A tryptophan on one strand of the target, a TonB C-terminal domain-containing protein from Cytophagales, offers a binder its broad indole ring. The rest of the site spreads across strands, loops and a helical pair of tyrosines.

The target sequence is: MAAALSLLLWAGAPAAAQRIVLPTGEYMDTTSLRNPGCGAPFYQYYQVKGKYPVASATLARQAQAFLQQRNGRYTGTGLITFRFGIDCEGKRLPWTKVLQTDAAYRPTHFAPALVEALYAYLQTLTDWRRASGPNREPANYLTLLSFRIQDGKVVAVTP

The starting minibinder, 63 residues in three helices, is: MDALVLKRVAKWERDGDGELLMFLLYYLLNSASDEEARELFRAFRPVIEREDRKLQREIRREF

In silico complex, binder last:
């Protein structure tokens, strides 16, 4: 009786079911959809020149403005990094891992509202580069976007 | 190059937390000169290759 009731309560919380939280390296989204028109390999971000083509300072101002528009009051100091795929047509794929550290680069967690707001900002970015593999074939790649947080504010973004 | 990040990266590589190490190496590479980048890859080649293989296995499993 109690075990069945606990499972029903868990299943009845769809907002919690939409976000997977794991210890270190938790996911914002575990959907493994990919573009069938792109090949199977994913290159590493350091094997391709997949840097997002907007200056780091501009991204930092945009991210901070995005947080302010949501009227969020955030705290914490450290680094929030998302890792995700870009398909061969330059489209961001949903499978997204997140890693969070404090200022000494030890694993930690910021308030979920801040992480979710930065993830929402990430989803507004549409200028991802198209990459080619070693044989000049159109290629998928993994890339990262890191947000440096000081007292709840975005002070730097590393594409 | 940020010395605190380098010190933490060296400690984490020794502790075997390669995924966190790779996230931080990307951060360092963003501000690295070409010479610094070559030295980072040389210094951390075994962990870079290990983590690449792990990630490729995960991708094959998930996709």
């Amino acid at each position: 009786m109690a075990a069945a009731l606990s499972l029903l309560l868990w299943a009845g919380a769809p907002a919690a079911a939409q976000r997977i939280v794991l210890p270190t390296g938790e996911y914002m989204d575990t959907t493994s959809l990919r573009n069938p028109g792109c090949g199977a390999p994913f290159y590493q971000y350091y094997q391709v020149k997949g840097k997002y083509p907007v200056a780091s300072a501009t991204l930092a101002r945009q991210a901070q403005a995005f947080l302010q528009q949501r009227n969020g009051r955030y705290t914490g100091t450290g680094l929030i990094t998302f890792r995700f795929g870009i398909d061969c047509e330059g489209k961001r794929l949903p499978w997204t891992k997140v890693l969070q550290t404090d200022a000494a680069y030890r694993p930690t967690h910021f308030a979920p509202a801040l992480v979710e707001a930065l993830y929402a900002y990430l989803q507004t970015l549409t200028d991802w580069r198209r990459a080619s593999g070693p044989n000049r074939e159109p290629a998928n790649y993994l890339t990262l976007l890191s947000f440096r947080i000081q007292d709840g504010k975005v002070v730097a973004v590393t594409p | 190059m940020d010395a605190l990040v380098l010190k933490r990266v060296a400690k984490w590589e020794r502790d075997g937390d390669g995924e966190l190490l790779m996230f931080l190496l990307y951060y360092l590479l963003n501000s690295a000169s070409d010479e610094e980048a070559r030295e980072l890859f040389r210094a951390f080649r075994p962990v870079i290759e290990r983590e690449d293989r792990k990630l490729q296995r995960e991708i094959r499993r998930e996709f």

Binder helix 3 meets that tryptophan, Trp95, while helix 2 lies across the target's strands and helix 1 rests against the loop bearing target Tyr105. Each step mutates the parent sequence, meaning the best binder so far. All structures and outcomes here are computed predictions, and none is a measurement.

## Step 1: Asp52Ser

It seems from the prediction that the Asp52Ser variant binds about as strongly as the parent sequence, which is retained. Serine, like aspartate, hydrogen bonds from helix 3 to target Gln44 and packs against it, so the negative charge appears dispensable.

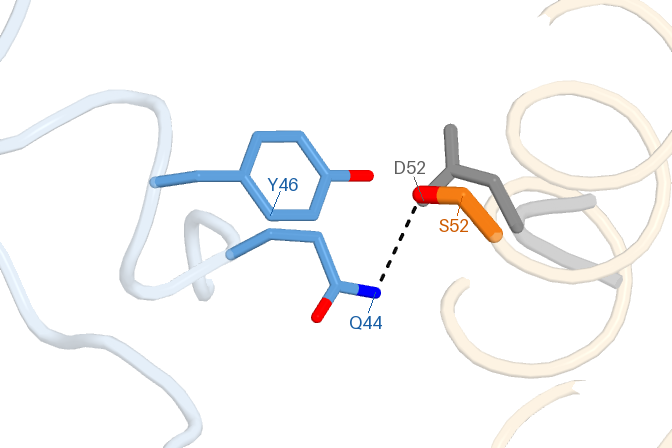
Asp52Ser, with the old side chain in gray, the new one in orange, and target Gln44 and Tyr46 in blue. These views use one predicted model apiece and draw its polar contacts as dashes; the text goes by what most predictions agree on, which may be fewer bonds.

## Step 2: Phe63Gly

Our model suggests that Phe63Gly greatly hinders recognition of the target. The binder's terminal phenylalanine nestles among target Ser32, Leu33, Arg34, Phe42 and Trp95. Glycine has no side chain to fill this space, and the variant cannot be placed reliably. The ring probably anchors this end of the binder.

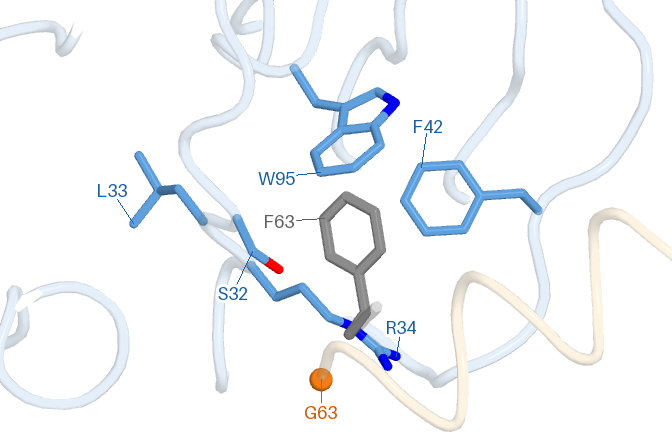
Phe63Gly among target Ser32, Leu33, Arg34, Phe42 and Trp95.

## Step 3: Glu58Ala/Phe63Arg

Should Glu58Ala/Phe63Arg be made, recognition is predicted to deteriorate sharply. Alanine cannot supply the hydrogen bond from Glu58, in binder helix 3, to target Tyr27, and arginine brings a positive charge toward target Arg34. Either could contribute, but the new binding geometry is uncertain.

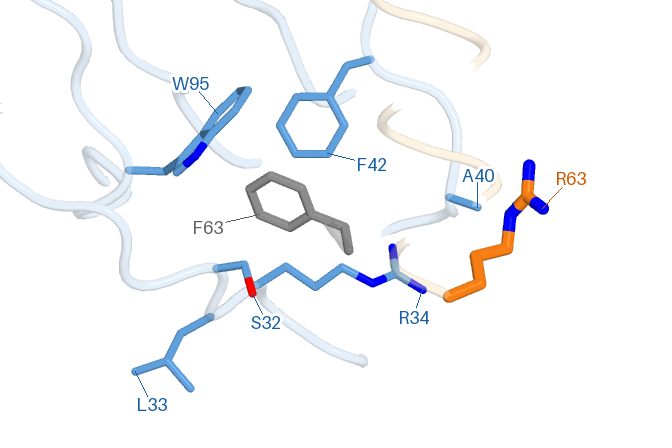
Phe63Arg laid onto the parent's pose, near target Arg34, Phe42 and Trp95.

## Step 4: Glu19Ile/Glu58Ile

The Glu19Ile/Glu58Ile variant seems, as modelled, to bind far less strongly than the parent sequence. Glu19, in binder helix 2, forms a salt bridge with target Lys97. Isoleucine can replace neither this nor the hydrogen bond from position 58, which may explain why no dependable pose emerges.

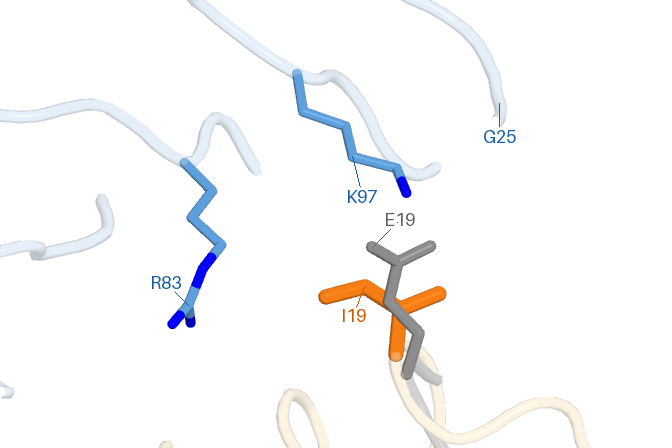
Glu19Ile near target Gly25, Arg83 and Lys97.

## Step 5: Leu20Pro/Leu55Asn

Our model suggests that Leu20Pro/Leu55Asn severely hinders recognition. Binder Leu20 contacts target Leu99 and Pro107, and binder Leu55 contacts target Arg83 and Leu142. Proline may distort helix 2, and asparagine offers little nonpolar surface, but the complex is poorly defined and the effects cannot be separated.

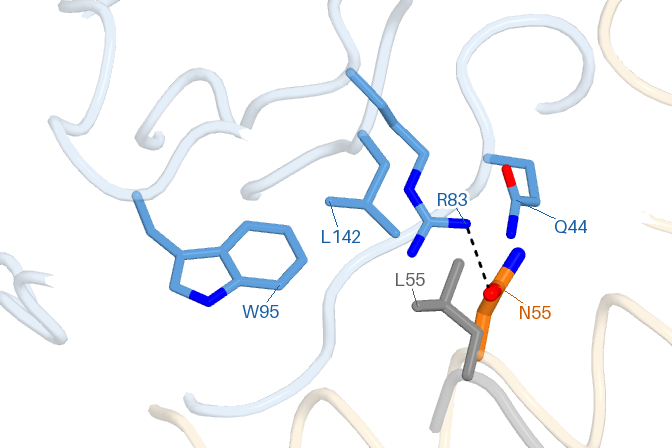
Leu55Asn near target Gln44, Arg83, Trp95 and Leu142.

## Step 6: Leu24Phe

Should Leu24Phe be made, recognition is expected to continue essentially unaltered. Either side chain reaches from helix 2 to target Tyr105, although binder Val5 loses its contact with that tyrosine in the variant. The larger ring is tolerated but not carried forward.

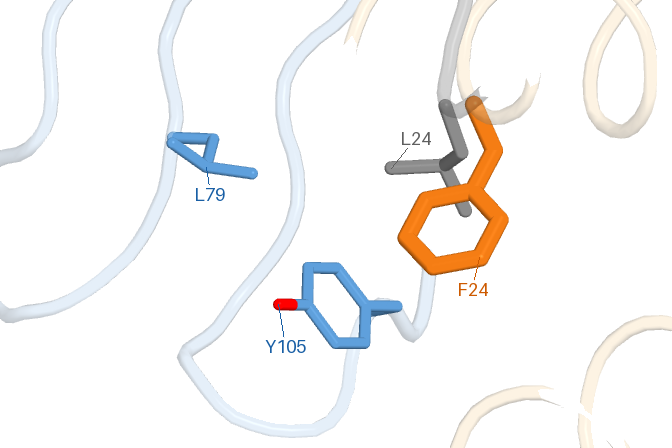
Leu24Phe beside target Leu79 and Tyr105.

## Step 7: Gln56Val

It seems that Gln56Val leaves predicted binding much weaker. The glutamine, in helix 3, hydrogen bonds to the backbone of target Phe42. Valine lacks the amide and also suits helices less well, two plausible reasons why the variant finds no convincing pose.

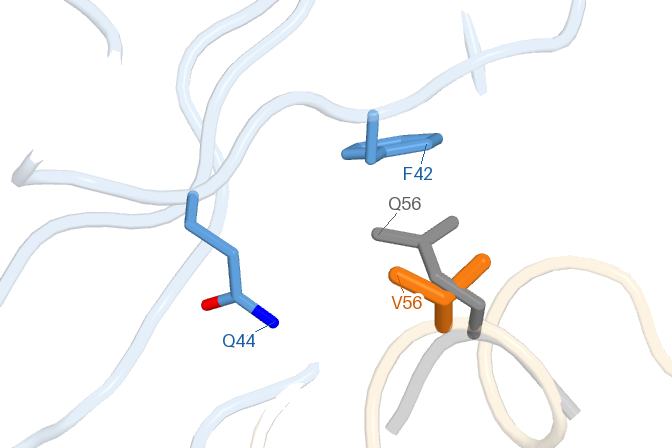
Gln56Val laid onto the parent's pose, near target Phe42 and Gln44.

## Step 8: Glu19Lys/Leu20Phe

Our model suggests that Glu19Lys/Leu20Phe greatly impairs recognition. Charge reversal could turn the salt bridge with target Lys97 into repulsion, while phenylalanine could crowd target Leu99 and Pro107. With the binder's placement in doubt, both remain conjectures.

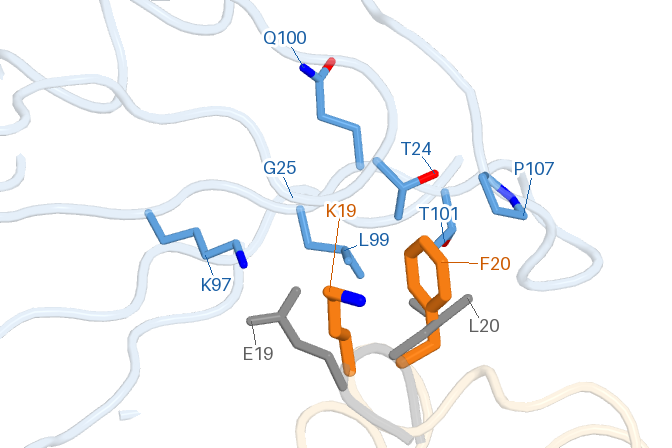
Glu19Lys/Leu20Phe laid onto the parent's pose, near target Lys97, Leu99 and Pro107.

## Step 9: Tyr26Ala/Phe63Asn

Should Tyr26Ala/Phe63Asn be made, recognition is predicted to fall steeply. The binder gives up a helix 2 ring that lies against target Leu144, together with its terminal ring, and its position becomes uncertain. Step 2 suggests that losing Phe63 could suffice.

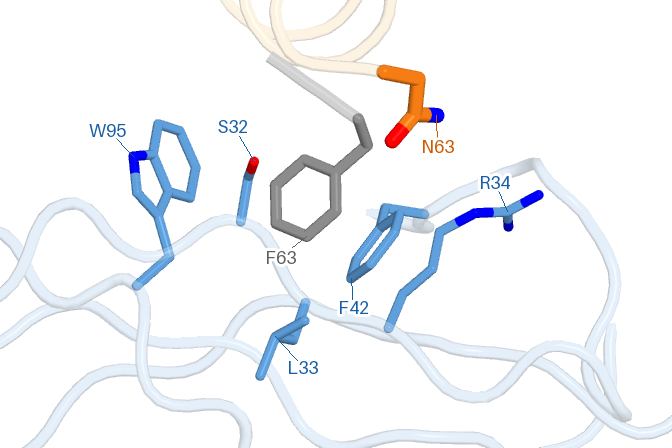
Phe63Asn laid onto the parent's pose, near target Leu33, Phe42 and Trp95.

## Step 10: Glu62Ala

The Glu62Ala variant appears in the calculation to bind about as strongly as the parent sequence, which stays in place. Alanine keeps this helix 3 position's packing against target Trp95 and its hydrogen bond to target Ser32. That bond uses the binder's backbone, which probably explains the tolerance.

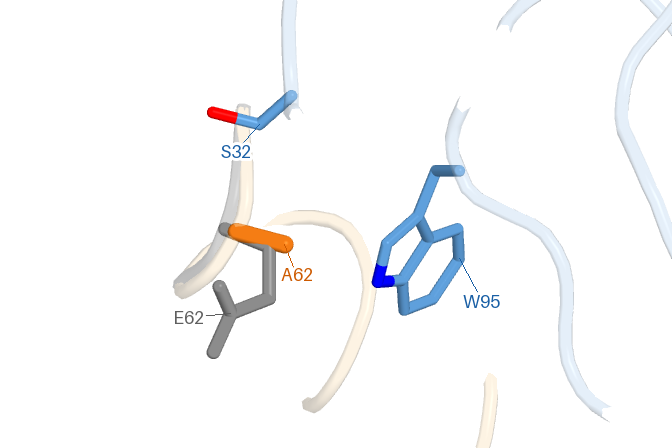
Glu62Ala beside target Ser32 and Trp95.

## Step 11: Asp52Gln/Phe63Lys

Our model suggests that Asp52Gln/Phe63Lys strongly hinders recognition. Glutamine lengthens the side chain facing target Gln44, and lysine replaces a ring with a flexible cation near target Arg34. No reliable pose results, and earlier steps make the lysine the likelier cause.

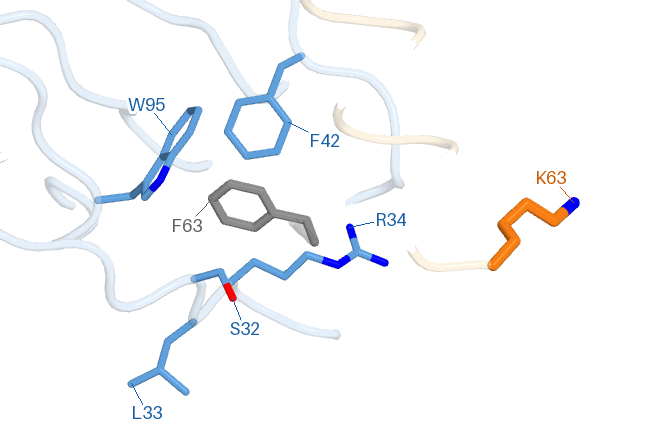
Phe63Lys laid onto the parent's pose, near target Arg34, Phe42 and Trp95.

## Step 12: Leu55Tyr

Should Leu55Tyr be made, recognition is expected to deteriorate. The helix 3 leucine fits against target Arg83 and Leu142, where a longer, rigid tyrosine may be too bulky. Its own contacts cannot be assigned with confidence.

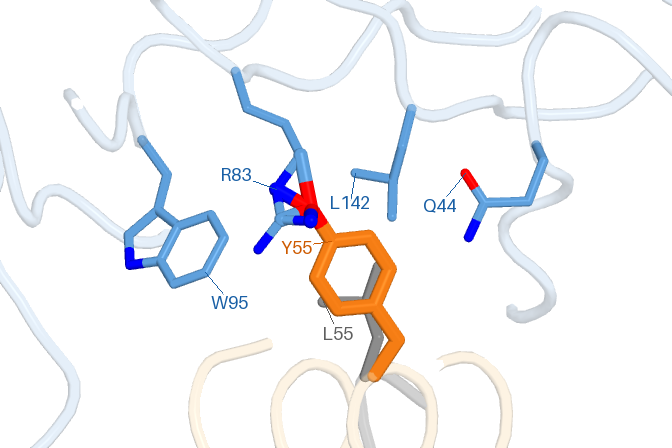
Leu55Tyr near target Gln44, Arg83, Trp95 and Leu142.

## Step 13: Glu19Leu/Phe63Ile

It seems from the prediction that Glu19Leu/Phe63Ile binds less strongly than the parent sequence. Leucine cannot pair with the charge of target Lys97, and the pose is unsettled. The decline is milder than in earlier Phe63 variants, perhaps because isoleucine still offers target Phe42 and Trp95 a sizeable nonpolar group.

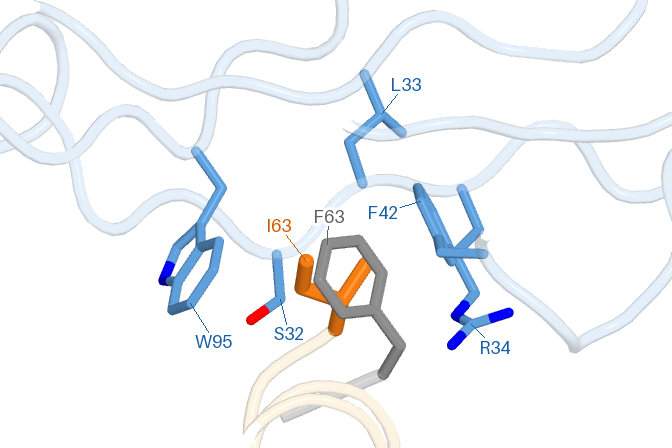
Phe63Ile near target Leu33, Phe42 and Trp95.

## Step 14: Met22Ile/Phe63Gln

Our model suggests that Met22Ile/Phe63Gln severely impairs recognition. Met22, in binder helix 2, has no consistent target contact, so suspicion falls on the exchange of the terminal ring for a polar amide. The modelled complex is too uncertain to confirm this, and the starting design remains the parent sequence.

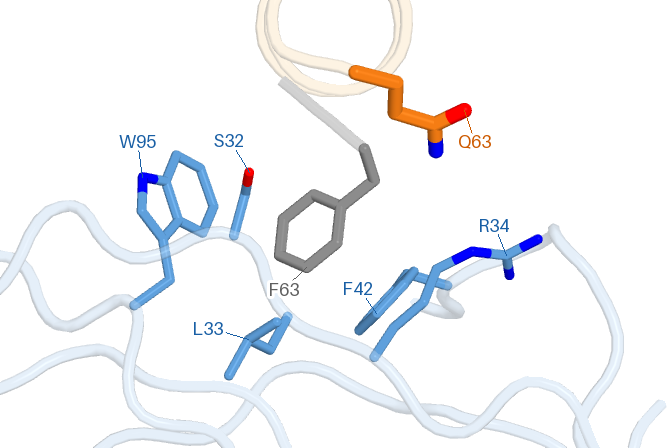
Phe63Gln laid onto the parent's pose, near target Arg34, Phe42 and Trp95.

## Step 15: Met22Ser/Tyr26His

Should Met22Ser/Tyr26His be made, recognition is predicted to improve greatly, and this variant becomes the parent sequence. Binder His26 keeps the tyrosine's contact with target Leu144, packs against target Tyr45 and Tyr46, and hydrogen bonds to Tyr45. Binder Ser22 only grazes target Arg83, while binder Asp52 moves its hydrogen bond from target Gln44 to Tyr46.

A compact ring with polar nitrogens plausibly suits the target's tyrosine pair, but neither mutation is tested alone, so the gain belongs to the combination.

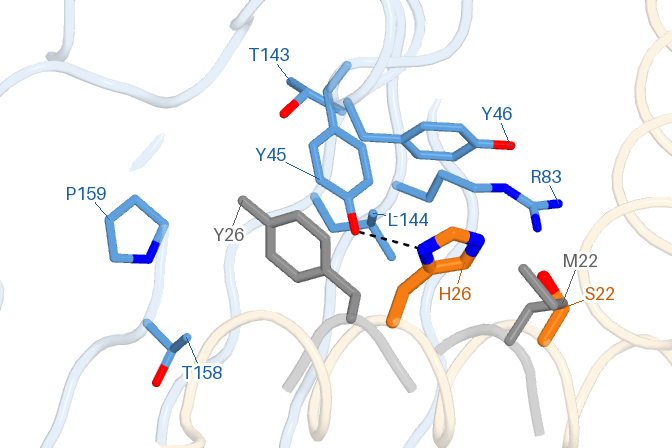
Met22Ser/Tyr26His near target Tyr45, Tyr46, Arg83 and Leu144.

## Step 16: Tyr27Val/Phe63Val

The Tyr27Val/Phe63Val variant seems, as modelled, to bind far less strongly than the new parent sequence. The binder's Tyr27, in helix 2, lies against target Leu79, Ser146 and Thr158, whereas valine merely brushes the latter two. Binder Val63 retains only target Trp95. Valine is probably too short to replace these rings.

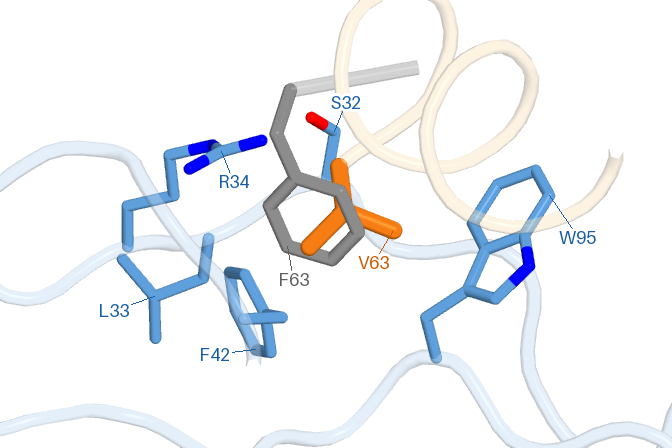
Phe63Val near target Leu33, Phe42 and Trp95.

## Step 17: Leu20Gly

Our model suggests that Leu20Gly enhances recognition, and the mutation joins the parent sequence. Leucine packs against target Leu99 and Pro107, while glycine scarcely reaches Leu99. The contacts do not explain the gain, and glycine usually destabilizes a helix.

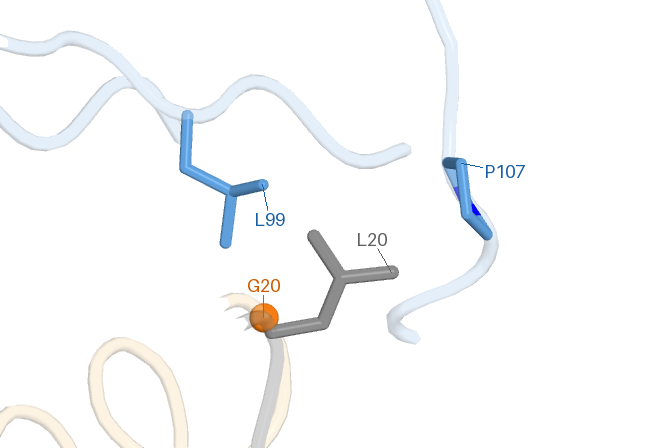
Leu20Gly beside target Leu99 and Pro107.

## Step 18: Phe23Met

Should Phe23Met be made, recognition is expected to deteriorate sharply. The helix 2 phenylalanine covers target Thr81, Arg83, Lys97, Val98 and Leu99. Methionine meets only Leu79 and Thr81, and binder Trp12 shifts from target Pro107 to Tyr105. A flat ring likely seats on these strands better than a flexible chain.

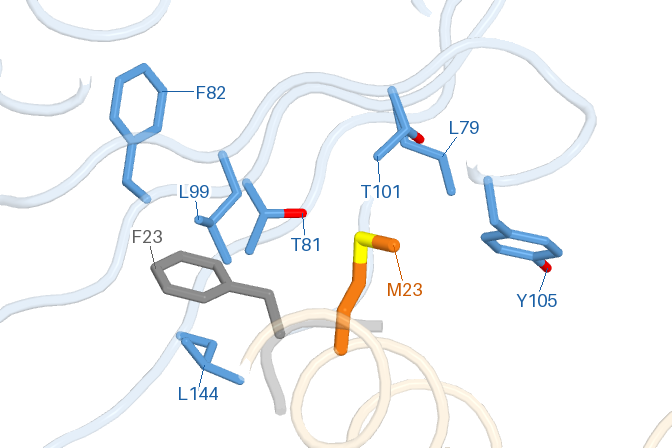
Phe23Met near target Leu79, Thr81 and Leu99.

## Step 19: Trp12Tyr/Phe23Met

It seems that Trp12Tyr/Phe23Met leaves predicted binding far weaker than that of the parent sequence. In helix 1, tyrosine trades the tryptophan's packing against target Thr101 and Pro107 for a hydrogen bond to the backbone of target Tyr105. Methionine touches target Thr81, Leu99, Thr101 and Tyr105 but again misses Arg83, Lys97 and Val98. The new bond apparently cannot offset the lost packing.

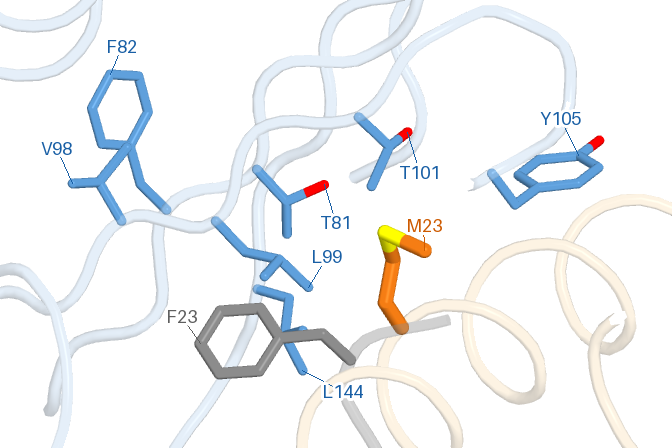
Phe23Met near target Thr81, Leu99, Thr101 and Tyr105.

## The resulting design

The best design is Leu20Gly/Met22Ser/Tyr26His, predicted to bind far better than the start through a confidently modelled interface.

Its sequence is: MDALVLKRVAKWERDGDGEGLSFLLHYLLNSASDEEARELFRAFRPVIEREDRKLQREIRREF

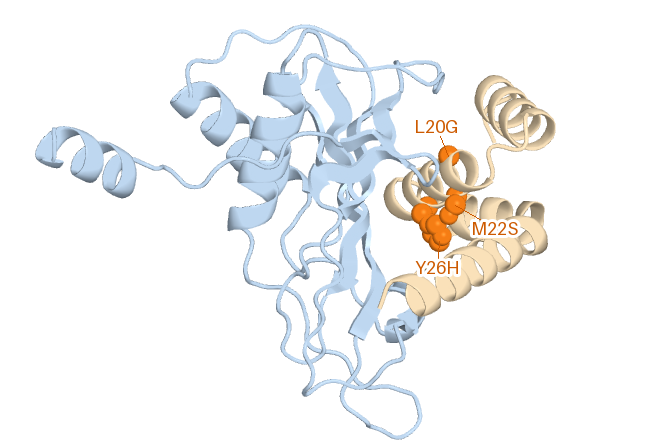
The final complex, with the target in pale blue, the binder in pale orange and the side chains that differ from the start as orange spheres.

The predictions favor a binder with phenylalanine at position 23, across the target's strands, and at position 63, beside target Phe42 and Trp95. They also favor histidine at 26, facing target Tyr45 and Tyr46, in combination with serine at 22, and they prefer glycine to leucine at 20. In helix 3 they support leucine at 55 and a hydrogen-bonding glutamine at 56. Binder Glu19, Tyr27 and Glu58 look worth keeping, although that evidence comes only from paired mutations.

On the starting sequence, the predictions tolerate Leu24Phe, Asp52Ser and Glu62Ala. They disfavor methionine at binder position 23, tyrosine at 55, valine at 56 and every tested variant that gives up the ring at 63.